# Designing a minibinder for a DUF2262 domain

The surface this binder covers has three main parts: an exposed loop with several acidic residues, a helical face of leucine, isoleucine and tyrosine, and an aromatic turn leading into a sheet. It belongs to a DUF2262 domain-containing protein from Bacillota, and the sequence here may be just one domain of that protein.

Target: MTLEPYMAEVANNCYRLLEYIGDSQSDSRLEELIAEYLKPVVIKDLIGEFILNRAYSWFEGSIDFNGNKVSIMLDSNKNEKLPPKSFSYLKKFVEDIENRDYKIRKFIVKELWETAKDWIESEREADDLTEEYFYNSLYLGELSISEVGDMTLYYGDKEDIFAGHAIEINVRKNGEIDGATLVG

The binder has 72 residues, forming an N-terminal loop and two helices.

Starting design: SNVQTLKINRPAMELLAKIRSQLAEVRRGLAEIEAAGGGAGAARKIKDKERAISILERHINENLDSVAASNQ

All structures and binding effects here are computed rather than measured, so they may be mistaken.

At the start, binder Ile8 makes backbone hydrogen bonds to target Gly22 and Ser24. In helix 1, binder Arg10 pairs with target Asp23, while binder Leu15 rests against target Ile34, Tyr37 and Leu38. Helix 2 crosses the target's turn around Tyr56. Each design is compared with the template, meaning the best design so far, and every mutation is in the binder.

## Helix 2 and the N-terminal loop

With methionine in place of Ile55 and glutamine in place of Leu64, predicted affinity falls. In the template, Ile55 lies against target Tyr56 and Ser57, while Leu64 has no consistent partner on the target. The variant cannot be placed reliably, so its contacts are unknown. A flexible methionine may fit the turn less snugly, or polar glutamine may disturb the binder's own packing.

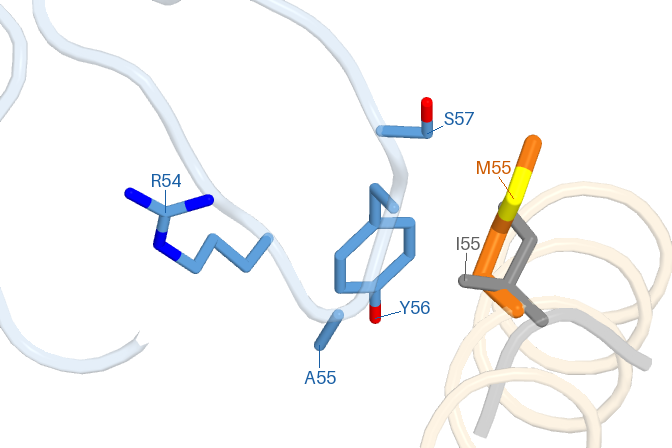
Methionine in place of Ile55, laid onto the template's pose beside target Tyr56 and Ser57, with the old side chain gray, the new one orange and target residues blue. Throughout, dashed lines are the polar contacts of just the one model drawn; the description keeps to bonds found in a majority of the models.

Lysine in place of Ile8, together with tryptophan in place of Asn9, is predicted to weaken binding. The original loop residues meet target Tyr20 and Leu30, respectively, and no dependable arrangement emerges for their replacements. Putting a charge at a hydrophobic contact could be costly, as could fitting a large ring where a small amide sits.

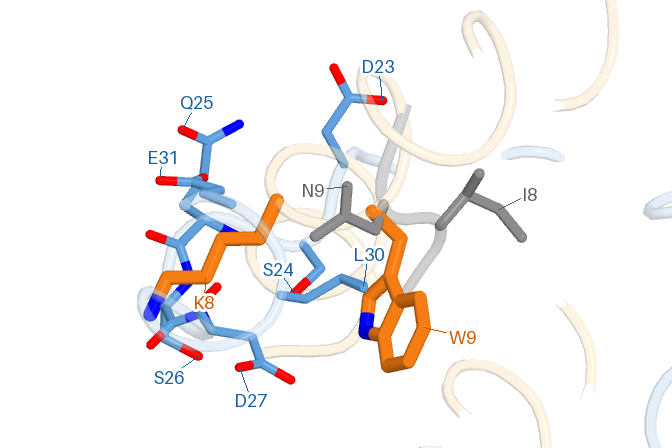
Lysine in place of Ile8 and tryptophan in place of Asn9, laid onto the template's pose near target Asp23, Ser24 and Leu30.

Threonine in place of Ala43 and valine in place of Ala52 lower predicted affinity. In helix 2, Ala43 only grazes target Gly184, whereas Ala52 sits against target Tyr56. The new binding geometry is uncertain. Both replacements branch close to the backbone, which helices tend to dislike, and valine may also crowd the tyrosine.

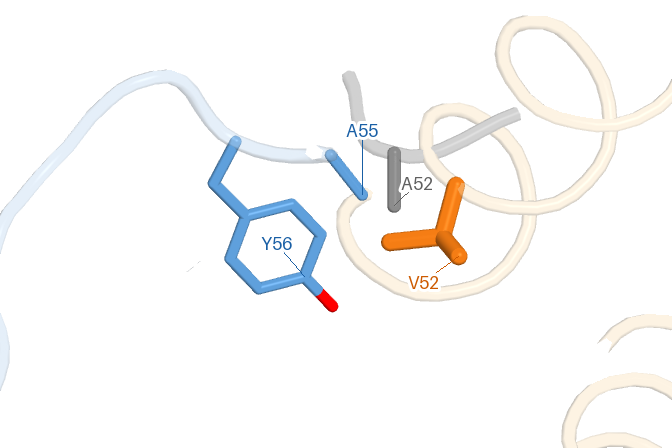
Valine in place of Ala52, beside target Ala55 and Tyr56.

For asparagine in place of Lys7 plus leucine in place of Ala52, the prediction is weaker binding. The template's Lys7 leans on target Ser24, but this variant also yields no trustworthy contacts. Leucine suits helices well, so limited room beside target Tyr56 would better explain both results at position 52. That remains an inference, since neither mutation is tested alone.

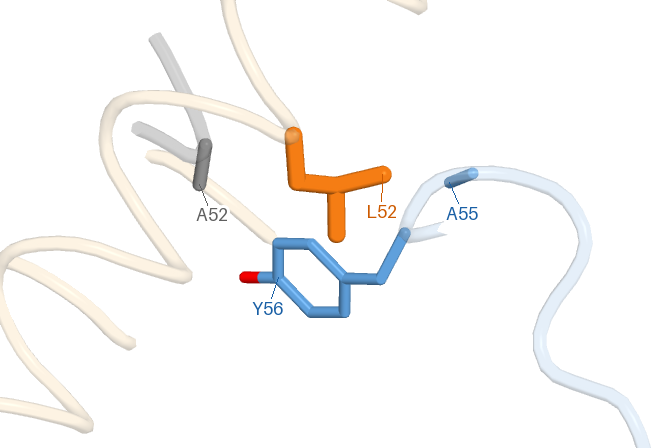
Leucine in place of Ala52, beside target Ala55 and Tyr56.

## Along helix 1

With methionine in place of Ala17 and glutamate in place of Gly29, predicted affinity rises. Neither position holds a lasting contact with the target, before or after. The binder shifts, and its Ile55 gains contact with target Ala55. Replacing glycine may steady helix 1, but local contacts do not explain the gain. Both mutations enter the template.

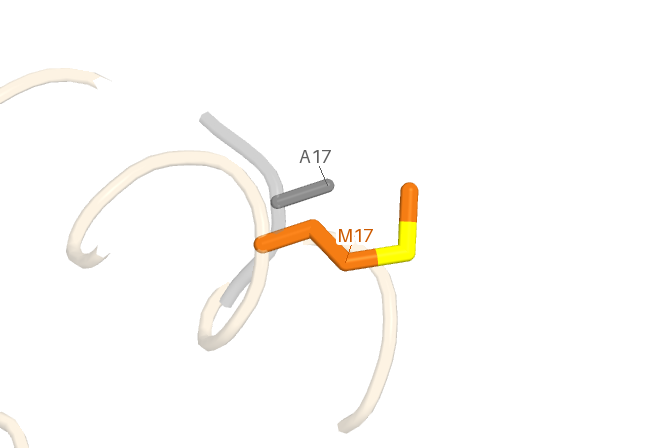
Methionine in place of Ala17, with no target residue near enough to draw.

## The binder's two ends

Alanine in place of Ser66 is predicted to strengthen binding greatly. Near the end of helix 2, serine brushes target Leu30, and alanine lightly touches both Leu30 and Leu33. Alanine favors a helix and probably suits these leucines better than a hydroxyl does. The gain comes although binder Arg10 loses a hydrogen bond to target Tyr20, and binder Arg44 loses its salt bridge to target Glu142 and its contact with Tyr154. Ala66 is carried forward.

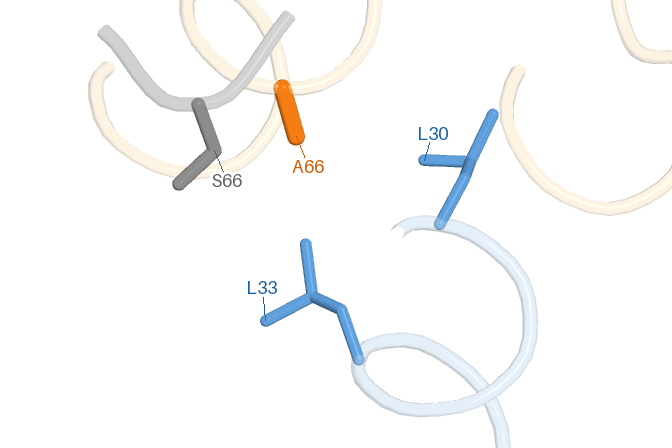
Alanine in place of Ser66, near target Leu30 and Leu33.

Valine in place of Ala66 makes predicted affinity fall sharply. It presses more fully against target Leu30, and binder Arg44 regains its lost contacts, but binder Ser70 parts from target Asp27. The branched side chain may strain the helix or push its end away. Of the three residues tried, only alanine is small, nonpolar and strongly helix-forming, and it stays.

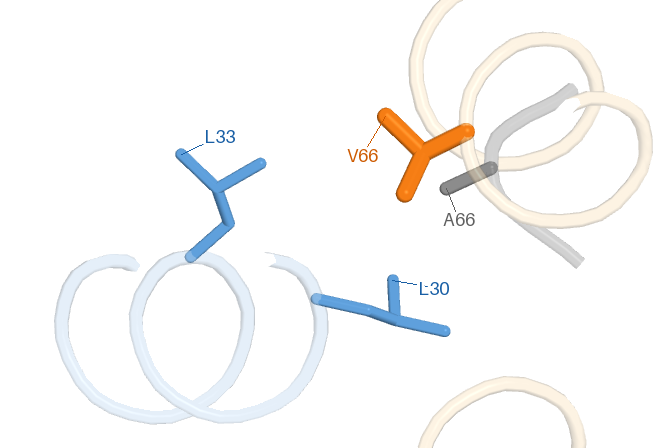
Valine in place of Ala66, near target Leu30 and Leu33.

Tryptophan in place of Gln4 and leucine in place of Asn63 together raise predicted affinity. Gln4 makes backbone hydrogen bonds to target Leu17 and Glu19. Tryptophan keeps the latter and lays its ring against target Tyr15 and Leu18. Position 63 trades a glancing contact with target Leu33 for equally light ones with Leu30 and Ile34. Either mutation could help by covering hydrophobic surface, and both join the template.

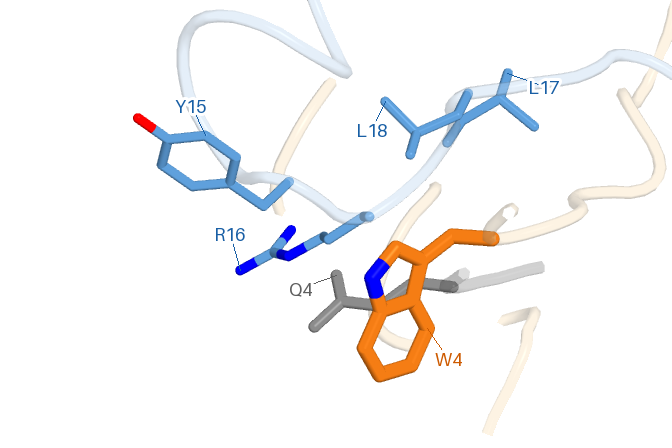
Tryptophan in place of Gln4, beside target Tyr15, Leu17 and Leu18.

## The target's loop and the patch around its Tyr37

Alanine in place of Trp4, with glutamine in place of His59, leaves predicted affinity about level. Ala4 gives up the ring contacts but keeps the backbone bond to target Glu19. In helix 2, His59 meets target Tyr37 and Arg54, while glutamine retains only Tyr37. The large ring appears dispensable, which points tentatively to Leu63 for the preceding gain. The template is unchanged.

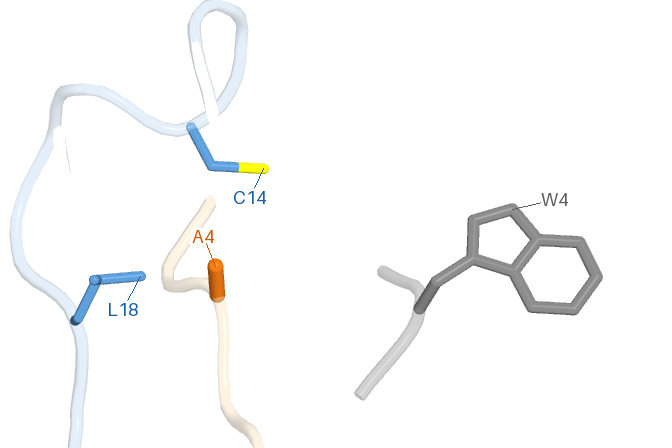
Alanine in place of Trp4 near target Cys14 and Leu18, with the old binder laid onto the new pose.

On its own, glutamine in place of His59 makes little difference to predicted binding. Contact with target Tyr37 again survives while that with Arg54 goes, and binder Arg51 loses its hydrogen bond to the backbone of target Ser57. This neutral result makes it unlikely that glutamine masks a large cost of removing Trp4.

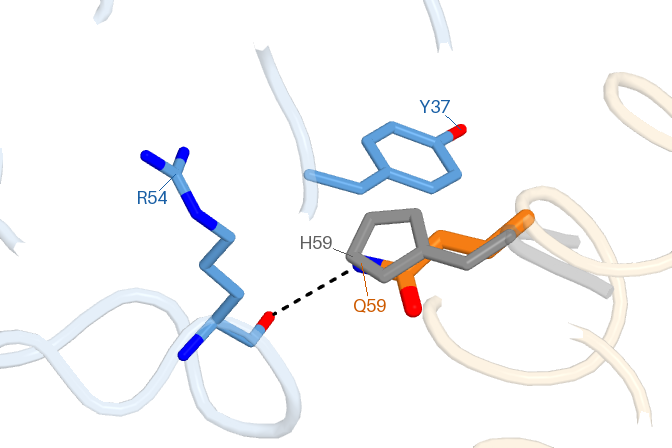
Glutamine in place of His59, beside target Tyr37 and Arg54.

With isoleucine in place of Thr5 and lysine in place of His59, predicted affinity holds steady. Thr5 touches target Glu19 and Ile21, and isoleucine keeps only Ile21. Lysine still reaches target Tyr37, suggesting that several polar side chains offer enough surface to lie against that ring.

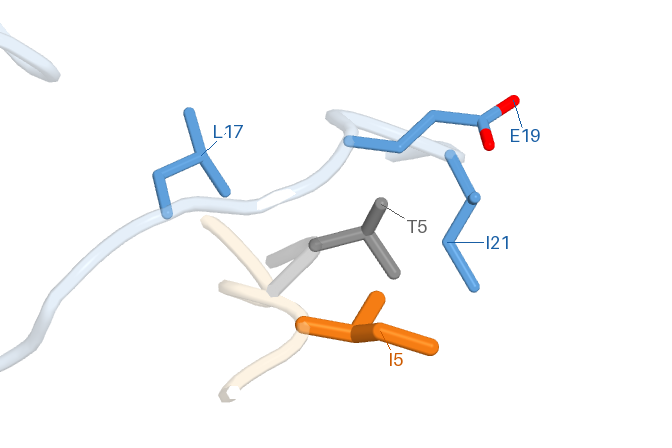
Isoleucine in place of Thr5, near target Leu17, Glu19 and Ile21.

## The acidic loop and the neighboring helices

Asparagine in place of Arg10 and glutamate in place of Ala12 produce no clear change in predicted affinity. Position 10 loses its salt bridge to target Asp23 and meets Tyr20 instead. Glutamate rests against target Leu30 and Ile34, which alanine only skims. The binder shifts, and its Ile8 exchanges a backbone bond to target Gly22 for bonds to Glu19 and Ile21, so gains may offset losses.

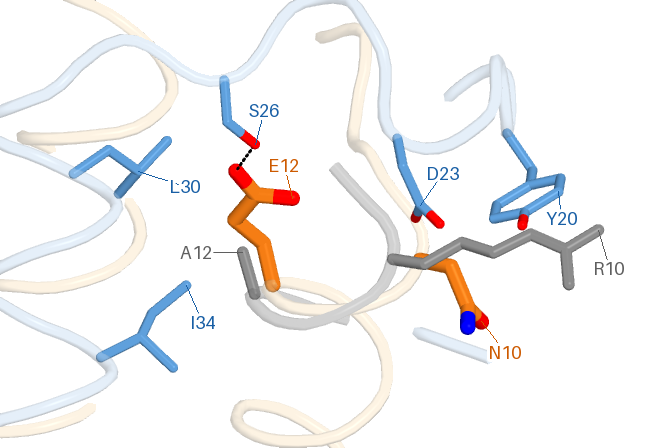
Asparagine in place of Arg10 and glutamate in place of Ala12, near target Tyr20, Asp23, Leu30 and Ile34.

Aspartate in place of Ser70 is predicted to leave binding much as it is. Both residues touch target Asp27 and Leu30, although aspartate brings a negative charge close to that of Asp27. Water around the helix end may soften the repulsion.

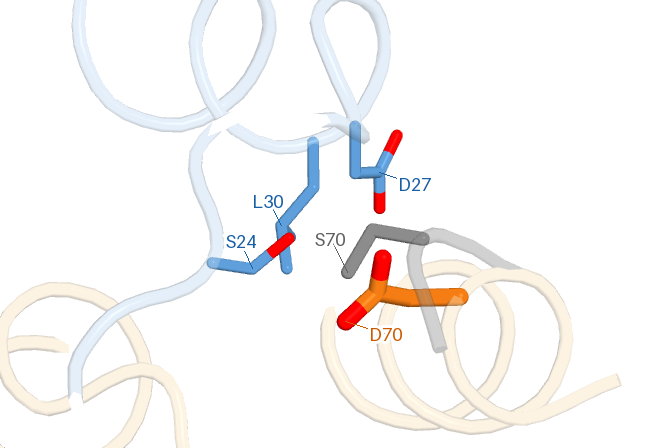
Aspartate in place of Ser70, near target Ser24, Asp27 and Leu30.

Serine in place of Lys18 scarcely moves predicted affinity. Lysine's faint contact with target Leu38 disappears, as does the salt bridge from binder Arg20 to target Glu9. Neither seems to contribute much.

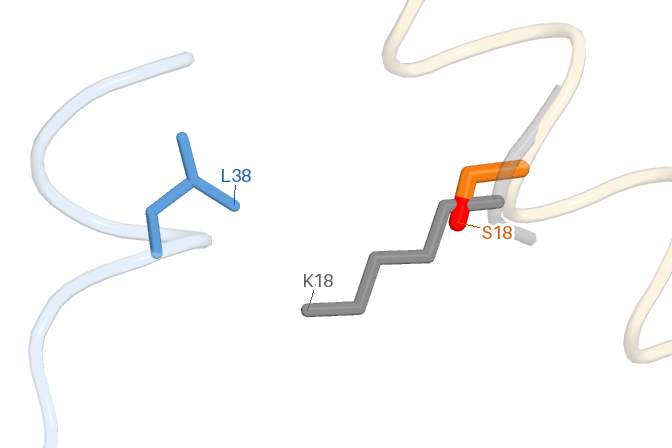
Serine in place of Lys18, near target Leu38.

With arginine in place of Lys7 and glutamine in place of Arg20, predicted affinity stays about the same. Position 7 moves from target Ser24 to Glu19 and Ile21, while position 20 swaps its salt bridge to target Glu9 for contact with Tyr6. As the binder shifts, the backbone of its Ile8 bonds to target Glu19 instead of Gly22 and Ser24. The two loops apparently have more than one workable pairing.

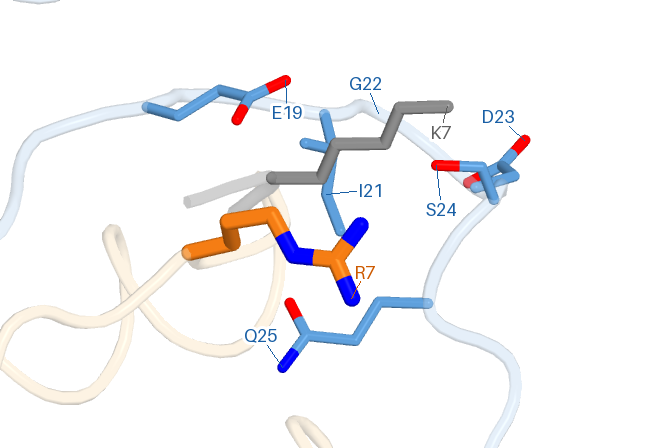
Arginine in place of Lys7, beside target Glu19, Ile21 and Ser24.

## The whole interface

The best design carries Trp4, Met17, Glu29, Leu63 and Ala66, and its predicted affinity is far above that of the start.

Final design: SNVWTLKINRPAMELLMKIRSQLAEVRRELAEIEAAGGGAGAARKIKDKERAISILERHINELLDAVAASNQ

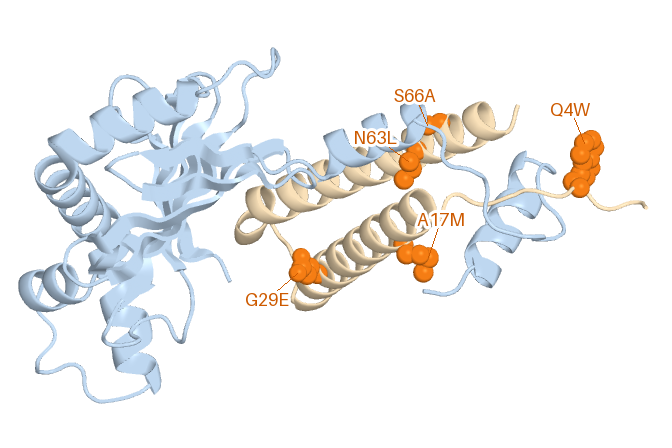
The final complex, with the target pale blue, the binder pale orange and side chains that differ from the start as orange spheres.

The predictions favor a binder that pairs its backbone with the target's loop and covers the helical face with nonpolar side chains. In the confidently modelled final complex, binder residues 4 and 8 supply that pairing, with Ile8 also against target Tyr20. Binder Leu15 covers target Ile34, Tyr37 and Leu38. At the turn, binder Ala52 and Ile55 meet target Tyr56, while binder Arg51 bonds to the target backbone and pairs with target Asp75. Leu15 and Arg51 are never mutated, so their importance is inferred from contacts alone.

The clearest preference is for alanine at binder position 66, over both polar serine and branched valine. Paired mutations suggest, less firmly, keeping position 52 small, retaining Ile8, Asn9, Ile55 and Leu64, and adopting Met17, Glu29 and Leu63. Positions 4, 18, 59 and 70 tolerate the alternatives tried, and the salt bridges from binder Arg10 and Arg20 appear replaceable. The main thing to avoid is extra bulk where helix 2 presents an alanine to target Leu30 or, probably, Tyr56.